# Pairing a minibinder with a strand of a DUF3016 protein

An exposed β-strand offers a binder backbone groups that can form hydrogen bonds, but the side chains around it must be accommodated too. On this DUF3016 domain-containing protein from the Telluria group, those side chains mix hydrophobic surface with positive and negative charges. The chemical problem is to cover the former without stranding the latter away from water or beside a like charge.

Target sequence: MNKLILQAAMALAFTAASGYACAGATVTYVNPDKMTDVPRFNSELESMEALFREHVDKLAAKLPAGQELKVEFLDIDLAGDVFPRVPVQDVRIMRGRADWPRIHLRYSVEQDGKVLRSGERRLADAAYLMGYNHYNNELYGHEKQMLDDWFRKDVLAAR

The starting minibinder, of 83 residues: QSLYERLKALLRLLRSRGSRLANLKIIPFKNPNGVNLRIEISDDEEIDEDDIDEFVEKLRQFGFSDEDIQAFIEILRRIIRQQ

The two are predicted to dock like this:
């Protein structure tokens, strides 16, 4: 009785969380307030974290059923240079001159408690203003495109 | 009309009239706390104080506050200094 109830409760909680996010992803941020170039105000930083998590969840939905993606963001250097004098919201100037996005992340793809593949990557896109960008009209679109390229190359290419 | 919607309408007007400011690719983004801006600048595009005067005139026509106008002036002047 109690084991079945506990197992059902754990399954319901896990299923509800998975169903809401529609994602097999876990995203963590290591000392996000100390990253190289992220929003300065906590509310904007939390918004950035939510948007990055949402994007990783969308990518993880492309994994085969039963596979989970775990991503740990170790550092984020957003594209462009911020104007700190604008107190309402961030203004980012992008010239394509040593202002390209950089992300340091660690990841694993797991299934049934086993690590299928893992790695640590330092992503950068020095030509971020010149190439194709599917997310060019979205906030953090350059970072989203860079994560797509990483996901395709390192996560989906299971060889 | 929100700040985001007014800014989008203004930027659309600048593009339709061939303003030099449209070449800066000023892109507004809505977020929970207001509006973020991305300004993408090509190396072969430059602006000057006359461009700022044009932008200020349009900002006033679209009902932006003096505080918002000053913030935009500061942004554009910094771009000019970095040219």
């Amino acid at each position: 009785m109690n084991k079945l109830i506990l197992q059902a409760a754990m399954a319901l909680a896990f299923t509800a969380a998975s169903g809401y996010a529609c994602a097999g992803a876990t995203v963590t941020y290591v000392n996000p307030d100390k990253m190289t170039d992220v929003p300065r105000f906590n509310s904007e930083l939390e918004s950035m974290e939510a948007l990055f998590r949402e994007h990783v969840d969308k990518l993880a939905a492309k994994l085969p059923a039963g596979q989970e993606l775990k991503v740990e963001f170790l550092d984020i250097d957003l594209a462009g240079d911020v104007f700190p004098r604008v107190p309402v919201q961030d203004v980012r100037i992008m010239r394509g001159r040593a202002d390209w996005p950089r992300i340091h992340l660690r990841y694993s793809v797991e299934q049934d408690g086993k690590v299928l593949r893992s790695g640590e990557r330092r992503l950068a896109d020095a030509a971020y203003l010149m190439g194709y960008n599917h997310y060019n009209n979205e906030l953090y679109g350059h970072e989203k495109q860079m994560l797509d390229d990483w996901f395709r190359k390192d996560v989906l290419a299971a060889r | 009309q929100s700040l985001y919607e007014r800014l989008k309408a203004l930027l659309r007007l600048l593009r339709s009239r061939g303003s030099r400011l449209a070449n800066l690719k000023i892109i507004p983004f809505k977020n929970p706390n207001g509006v973020n801006l991305r300004i993408e600048i090509s190396d072969d595009e430059e602006i000057d104080e006359d461009d700022i005067d044009e932008f200020v005139e349009k900002l006033r026509q679209f009902g932006f506050s003096d505080e918002d106008i000053q913030a935009f002036i500061e942004i554009l002047r910094r771009i000019i200094r970095q040219q």

Every structure and outcome described here is predicted by a model, and none comes from an experiment.

At the start, the binder's second strand pairs with the target, its Leu37, Ile39 and Ile41 making backbone hydrogen bonds along the target's Asp90, Arg92 and Met94. The binder's fourth helix lies against target Phe83, Val86, Val91 and Ile93, while Phe29, on its first strand, rests on the target loop from Asn137 to Leu139. Each round applies mutations to the running best, which is replaced only when it is outperformed.

## Round 1: R78E

Per the model, R78E probably boosts affinity for the target. Binder position 78, on the fourth helix, touches target Phe83 both as arginine and as glutamate, and a salt bridge between binder Glu74 and target Arg85 is lost. The contacts therefore do not explain the gain. One plausible reason is that removing a positive charge suits a region bearing the target's Arg85 and Arg95. Glu78 is carried forward.

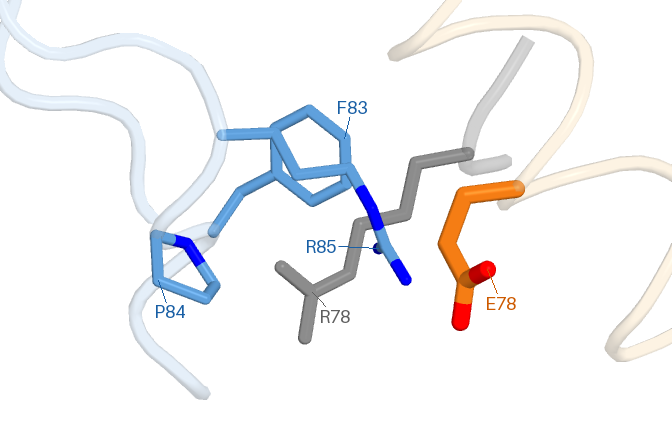
R78E beside target Phe83, Pro84 and Arg85, with the old side chain in gray, the new one in orange and target residues in blue. Here and below, any dashes link polar atoms that lie close in one sampled model; only those that persist from model to model count as bonds in the text.

## Round 2: I41Y

When I41Y is introduced, the modelled complex is weaker. Like isoleucine, tyrosine at this position on the binder's pairing strand keeps the backbone bond to target Met94 and lies against target Arg95. The ring finds no new partner and may fit less comfortably than an aliphatic side chain. The running best keeps Ile41.

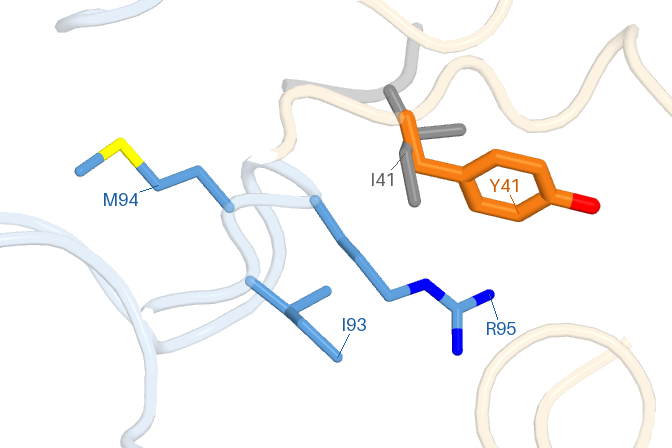
I41Y with target Ile93, Met94 and Arg95.

## Round 3: I27K

If I27K goes ahead, the running best is expected to be outperformed as a binder. Ile27, on the binder's first strand, has no lasting contact with the target, whereas lysine hydrogen-bonds to both the backbone and the side chain of target Asn136. Its length and terminal amino group probably let it reach a polar loop that isoleucine cannot engage. Lys27 joins Glu78 in the running best.

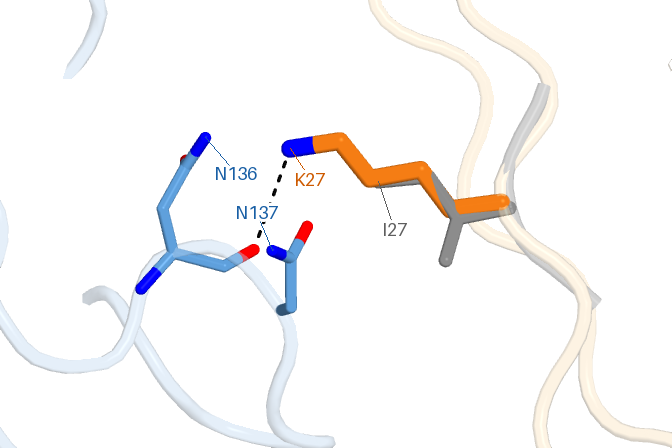
I27K with target Asn136 and Asn137.

## Round 4: R38A and E78L

When R38A and E78L are introduced into the running best, predicted binding is weakened. On the pairing strand, binder Arg38 forms a salt bridge and a hydrogen bond with target Asp90 and touches target Arg92, Met94 and Leu139, although its charge sits close to that of Arg92. Alanine retains only the Met94 contact. Binder Leu78 meets target Phe83 much as glutamate does.

Elsewhere, binder Leu37 loses its backbone bond to target Asp90 and binder Ile75 leaves target Phe83, while binder Pro32 and Ile39 gain contacts with target Ser47 and Val91, respectively. Frayed strand pairing may contribute to the decline, but neither mutation can be blamed individually. Both are dropped.

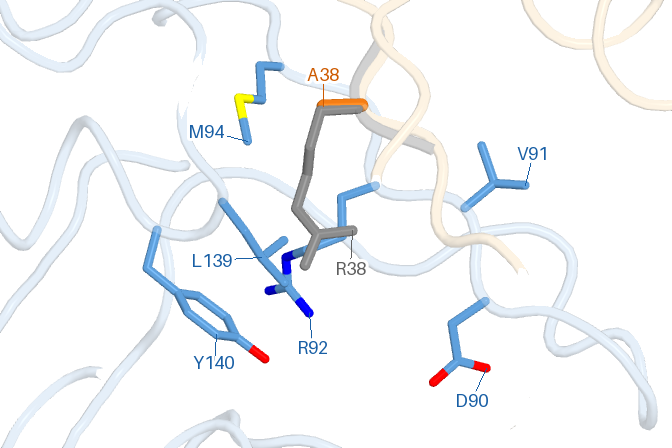
R38A with target Asp90, Val91, Arg92, Met94, Leu139 and Tyr140.

## Round 5: N36R and R38L

Per the model, N36R with R38L probably lowers affinity. Asn36, also on the binder's pairing strand, touches only target Leu139. Arginine there adds a salt bridge to target Glu44, a hydrogen bond to target Tyr140 and contact with target Asp90. Meanwhile, binder Leu38 stays against target Arg92 and Met94 but gives up Asp90 and Leu139. The new polar contacts do not add up to a better design, and the two effects cannot be separated. Neither mutation is kept.

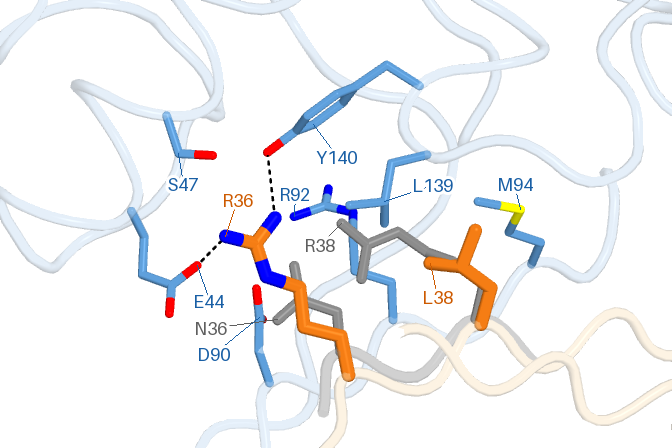
N36R and R38L with target Glu44, Ser47, Asp90, Arg92, Met94, Leu139 and Tyr140.

## Round 6: E40G

When E40G is introduced, the predicted complex is weaker. Glu40 extends from the binder's pairing strand across target Met94 and Leu129 and hydrogen-bonds to target His142. Glycine merely grazes Met94. The loss of both the nonpolar contact and the hydrogen bond is a likely cause, and glycine's flexibility may also unsettle the strand. Glu40 stays.

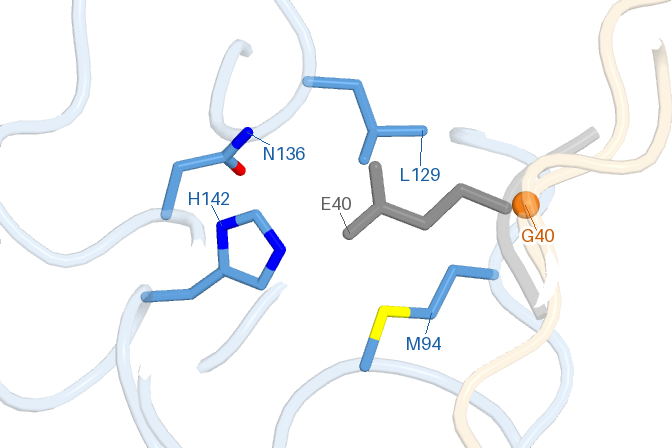
E40G with target Met94, Leu129, Asn136 and His142.

## Round 7: A71Y

If A71Y goes ahead, the running best is expected to be roughly matched. Ala71, on the binder's fourth helix, touches target Pro87, and tyrosine extends that contact to target Phe83, Val86 and Val91. An aromatic ring seems well suited to this hydrophobic patch, so the contacts leave the lack of benefit unexplained. The running best retains alanine.

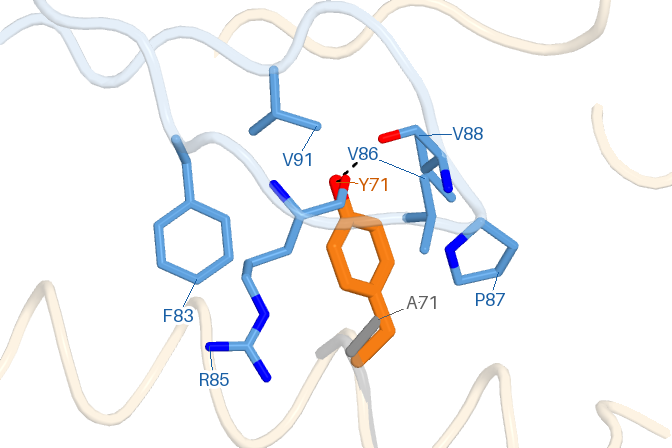
A71Y with target Phe83, Arg85, Val86, Pro87, Val88 and Val91.

## Round 8: I41L

When I41L is introduced into the running best, predicted binding is essentially unchanged. Leucine preserves the backbone bond to target Met94 and the contact with target Arg95, and it also reaches target Ile93. Binder Ile79 loses a backbone hydrogen bond to that same arginine. Set against the tyrosine result, this suggests that the position tolerates a change of branching in an aliphatic side chain of the same size. Ile41 remains.

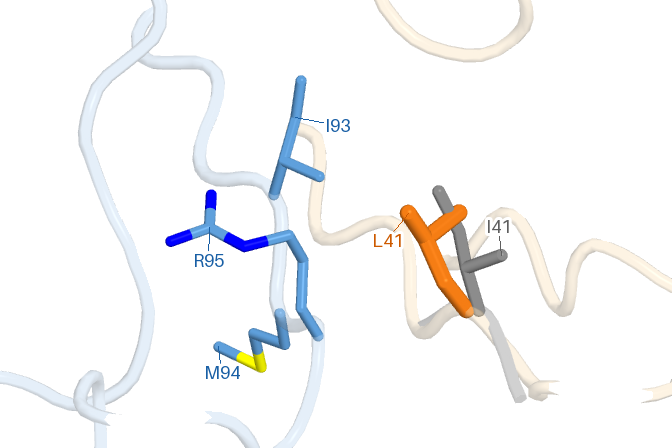
I41L with target Ile93, Met94 and Arg95.

## Round 9: V35H

Per the model, V35H probably lowers affinity. Val35, near the start of the binder's pairing strand, only brushes target Val88, Gln89 and Asp90, and histidine makes no persistent contact at all. So small a change in contacts is a poor explanation. Valine's β-branched shape favors strands, and it may help by holding the binder's backbone in place. The mutation is discarded.

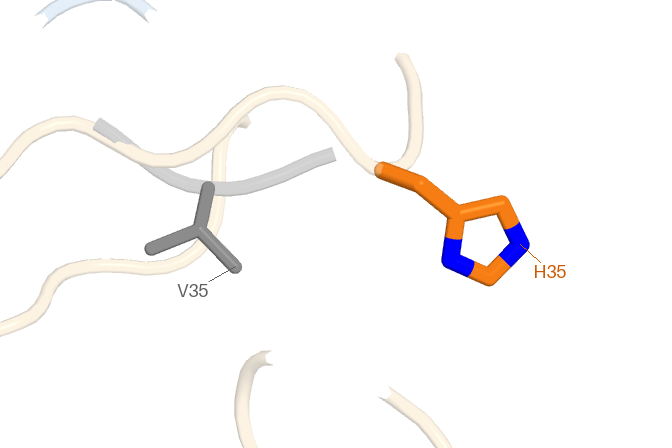
V35H, with the old binder overlaid on the new pose and no target residue near enough to draw.

## Round 10: I41W

When I41W is introduced, the computed complex is weaker. Tryptophan keeps isoleucine's contacts with target Met94 and Arg95, but its surroundings shift. The salt bridge from binder Asp43 to target Arg97 disappears, and binder Gln82 replaces Ile79 as a backbone hydrogen-bond partner of target Arg95. Since tyrosine also does worse and leucine does not, aromatic bulk is the likeliest problem. Ile41 is again retained.

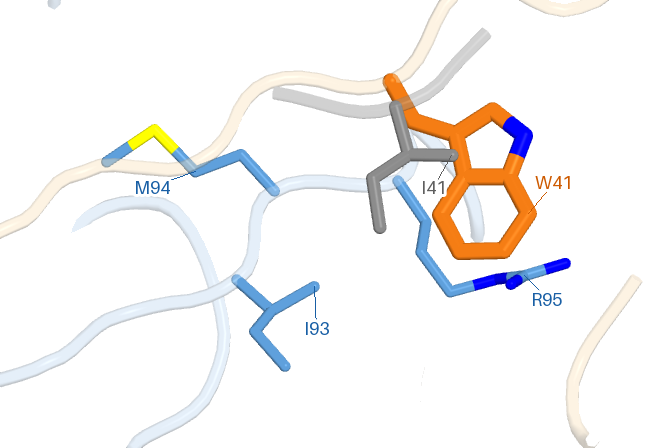
I41W with target Ile93, Met94 and Arg95.

## Round 11: I39Y

If I39Y goes ahead, the running best is predicted to remain the better binder. Ile39 sits in the middle of the binder's pairing strand, with backbone bonds to target Arg92 and Met94. Tyrosine keeps these and adds contact with target Val91 and Ile93. No lost contact accounts for the decline, though the ring may crowd the space where the binder's strand and helix meet the target. Isoleucine stays.

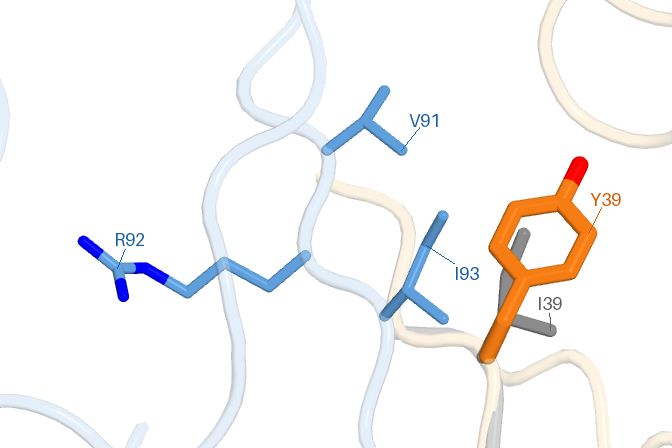
I39Y with target Val91, Arg92 and Ile93.

## Round 12: A71L

When A71L is introduced into the running best, modelled binding is about the same. Leucine trades alanine's contact with target Pro87 for one with target Val86, and binder Glu74 regains its salt bridge to target Arg85. With alanine, leucine and tyrosine all faring alike, this helix position appears permissive. Ala71 is kept.

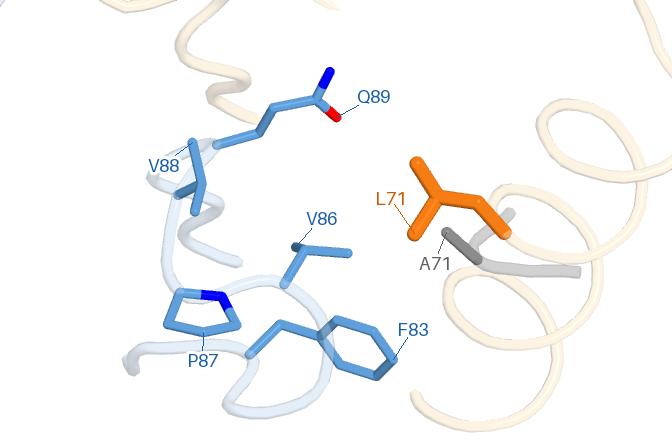
A71L with target Phe83, Val86, Pro87, Val88 and Gln89.

## Round 13: E40L

Per the model, E40L probably lowers affinity. Leucine preserves glutamate's contact with target Met94 and Leu129 but cannot hydrogen-bond to target His142. Nearby, binder Ile41 gains contact with target Ile93 and binder Ile79 loses its bond to target Arg95, changes also seen in the neutral I41L round. Glycine and leucine both remove the carboxylate and both do worse, which points to that group and its bond to His142 as important. Glu40 is retained.

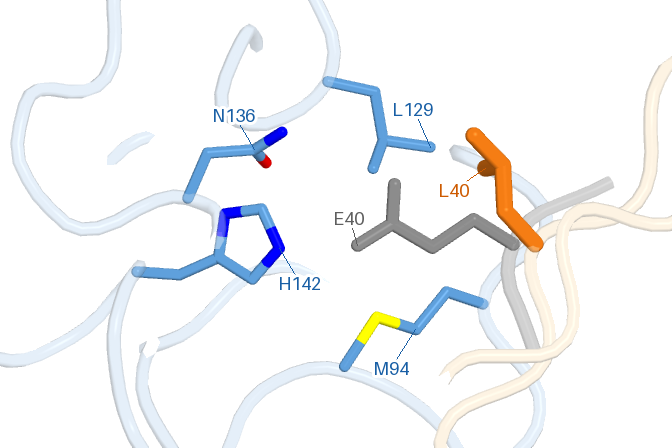
E40L with target Met94, Leu129, Asn136 and His142.

## Round 14: N36H and E78Y

When N36H and E78Y are introduced, the predicted complex is tighter. Binder His36 keeps asparagine's contact with target Leu139 and also lies against target Asp90, forming a hydrogen bond with it. On the helix, binder Tyr78 covers target Pro84 and Ile93 in addition to Phe83, offering a broad ring to a hydrophobic patch without restoring the original positive charge.

Binder Asn33 gains a hydrogen bond to the backbone of target Ser43, while binder Ile79 and Gln82 lose theirs to target Arg95. Either mutation could be responsible for the improvement, and both are carried forward.

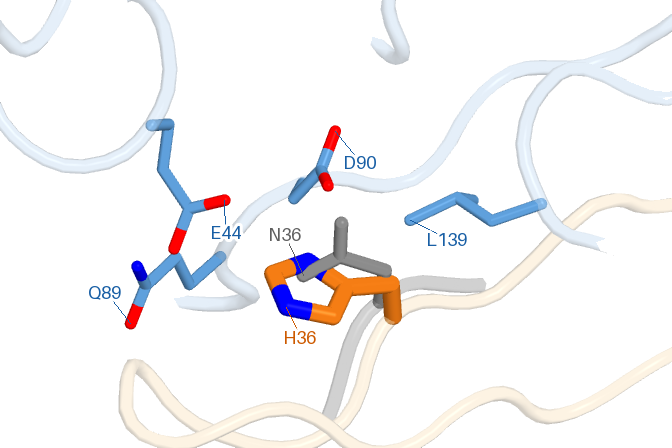
N36H with target Glu44, Gln89, Asp90 and Leu139.

## Round 15: R38D and I80L

If R38D and I80L go ahead, the running best is expected to be about matched. Binder Asp38 touches only target Met94, giving up arginine's interactions with target Asp90 but also ending the like-charge approach to target Arg92. Position 80, on the binder's fourth helix, has no regular target contact with either side chain.

The lost attraction and relieved repulsion may offset each other, and binder His36 now offers Asp90 another partner. The Arg38 salt bridge thus seems dispensable in this setting, although the paired mutation limits that inference. Neither change is adopted.

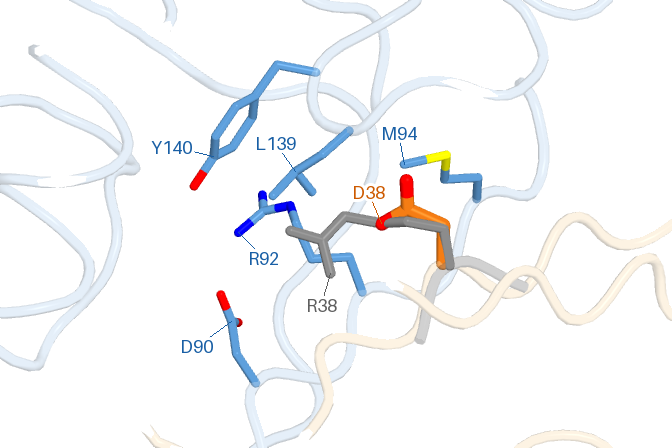
R38D with target Asp90, Arg92, Met94, Leu139 and Tyr140.

## Round 16: N23R

When N23R is introduced into the running best, predicted binding is essentially unchanged. Position 23, on the binder's second helix, stays clear of the target as either asparagine or arginine, which probably explains its indifference. A new hydrogen bond between binder His36 and target Glu44 brings no evident benefit. Asn23 stays.

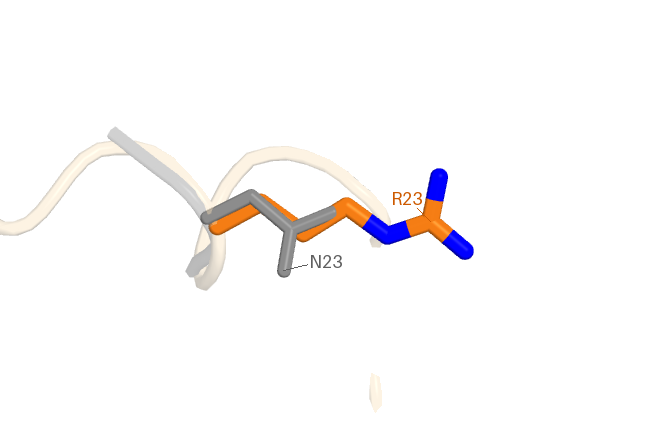
N23R, with no target residue near enough to draw.

## The resulting design

The best design overall is that of round 14, which differs from the start by I27K, N36H and R78Y. It is predicted to bind far better than the starting design, and the model is confident in its interface.

Final sequence: QSLYERLKALLRLLRSRGSRLANLKIKPFKNPNGVHLRIEISDDEEIDEDDIDEFVEKLRQFGFSDEDIQAFIEILRYIIRQQ

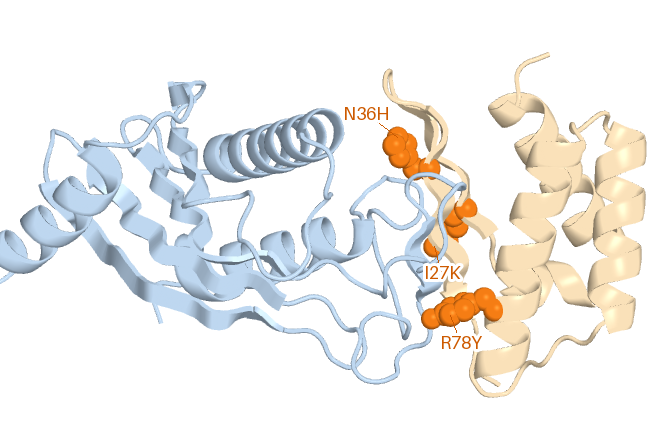
The final complex, with the target in pale blue, the binder in pale orange and the side chains that differ from the start as orange spheres.

## What this target wants from a binder

The predictions favor a strand that pairs with target Asp90, Arg92 and Met94 through the backbones of binder positions 37, 39 and 41. Along it, they favor valine over histidine at 35, isoleucine over tyrosine at 39, and isoleucine or leucine at 41. Position 40 does best with glutamate, which lies across target Met94 and Leu129 and reaches His142.

Around that strand, the favored binder places Phe29 against the target's Asn137 to Leu139 loop and gives target Asn136 a long hydrogen-bond donor, Lys27. Its His36 engages target Asp90, and its Ile75 and Tyr78 cover the hydrophobic patch around target Phe83, though His36 and Tyr78 are supported only as a pair. Arginine at 38 is serviceable, and aspartate appears to be tolerated there. Binder positions 23, 71 and 80 show little preference among the residues tried.

The predictions argue against aromatic rings at 39 and 41, against glycine or leucine at 40, and against arginine at 78. Designs with alanine or leucine at 38 also fare worse, but each carries a second mutation. Extra contact alone is a poor guide: tyrosine touches more of the target at both 39 and 71, yet is predicted to weaken binding at the first and leave it unchanged at the second.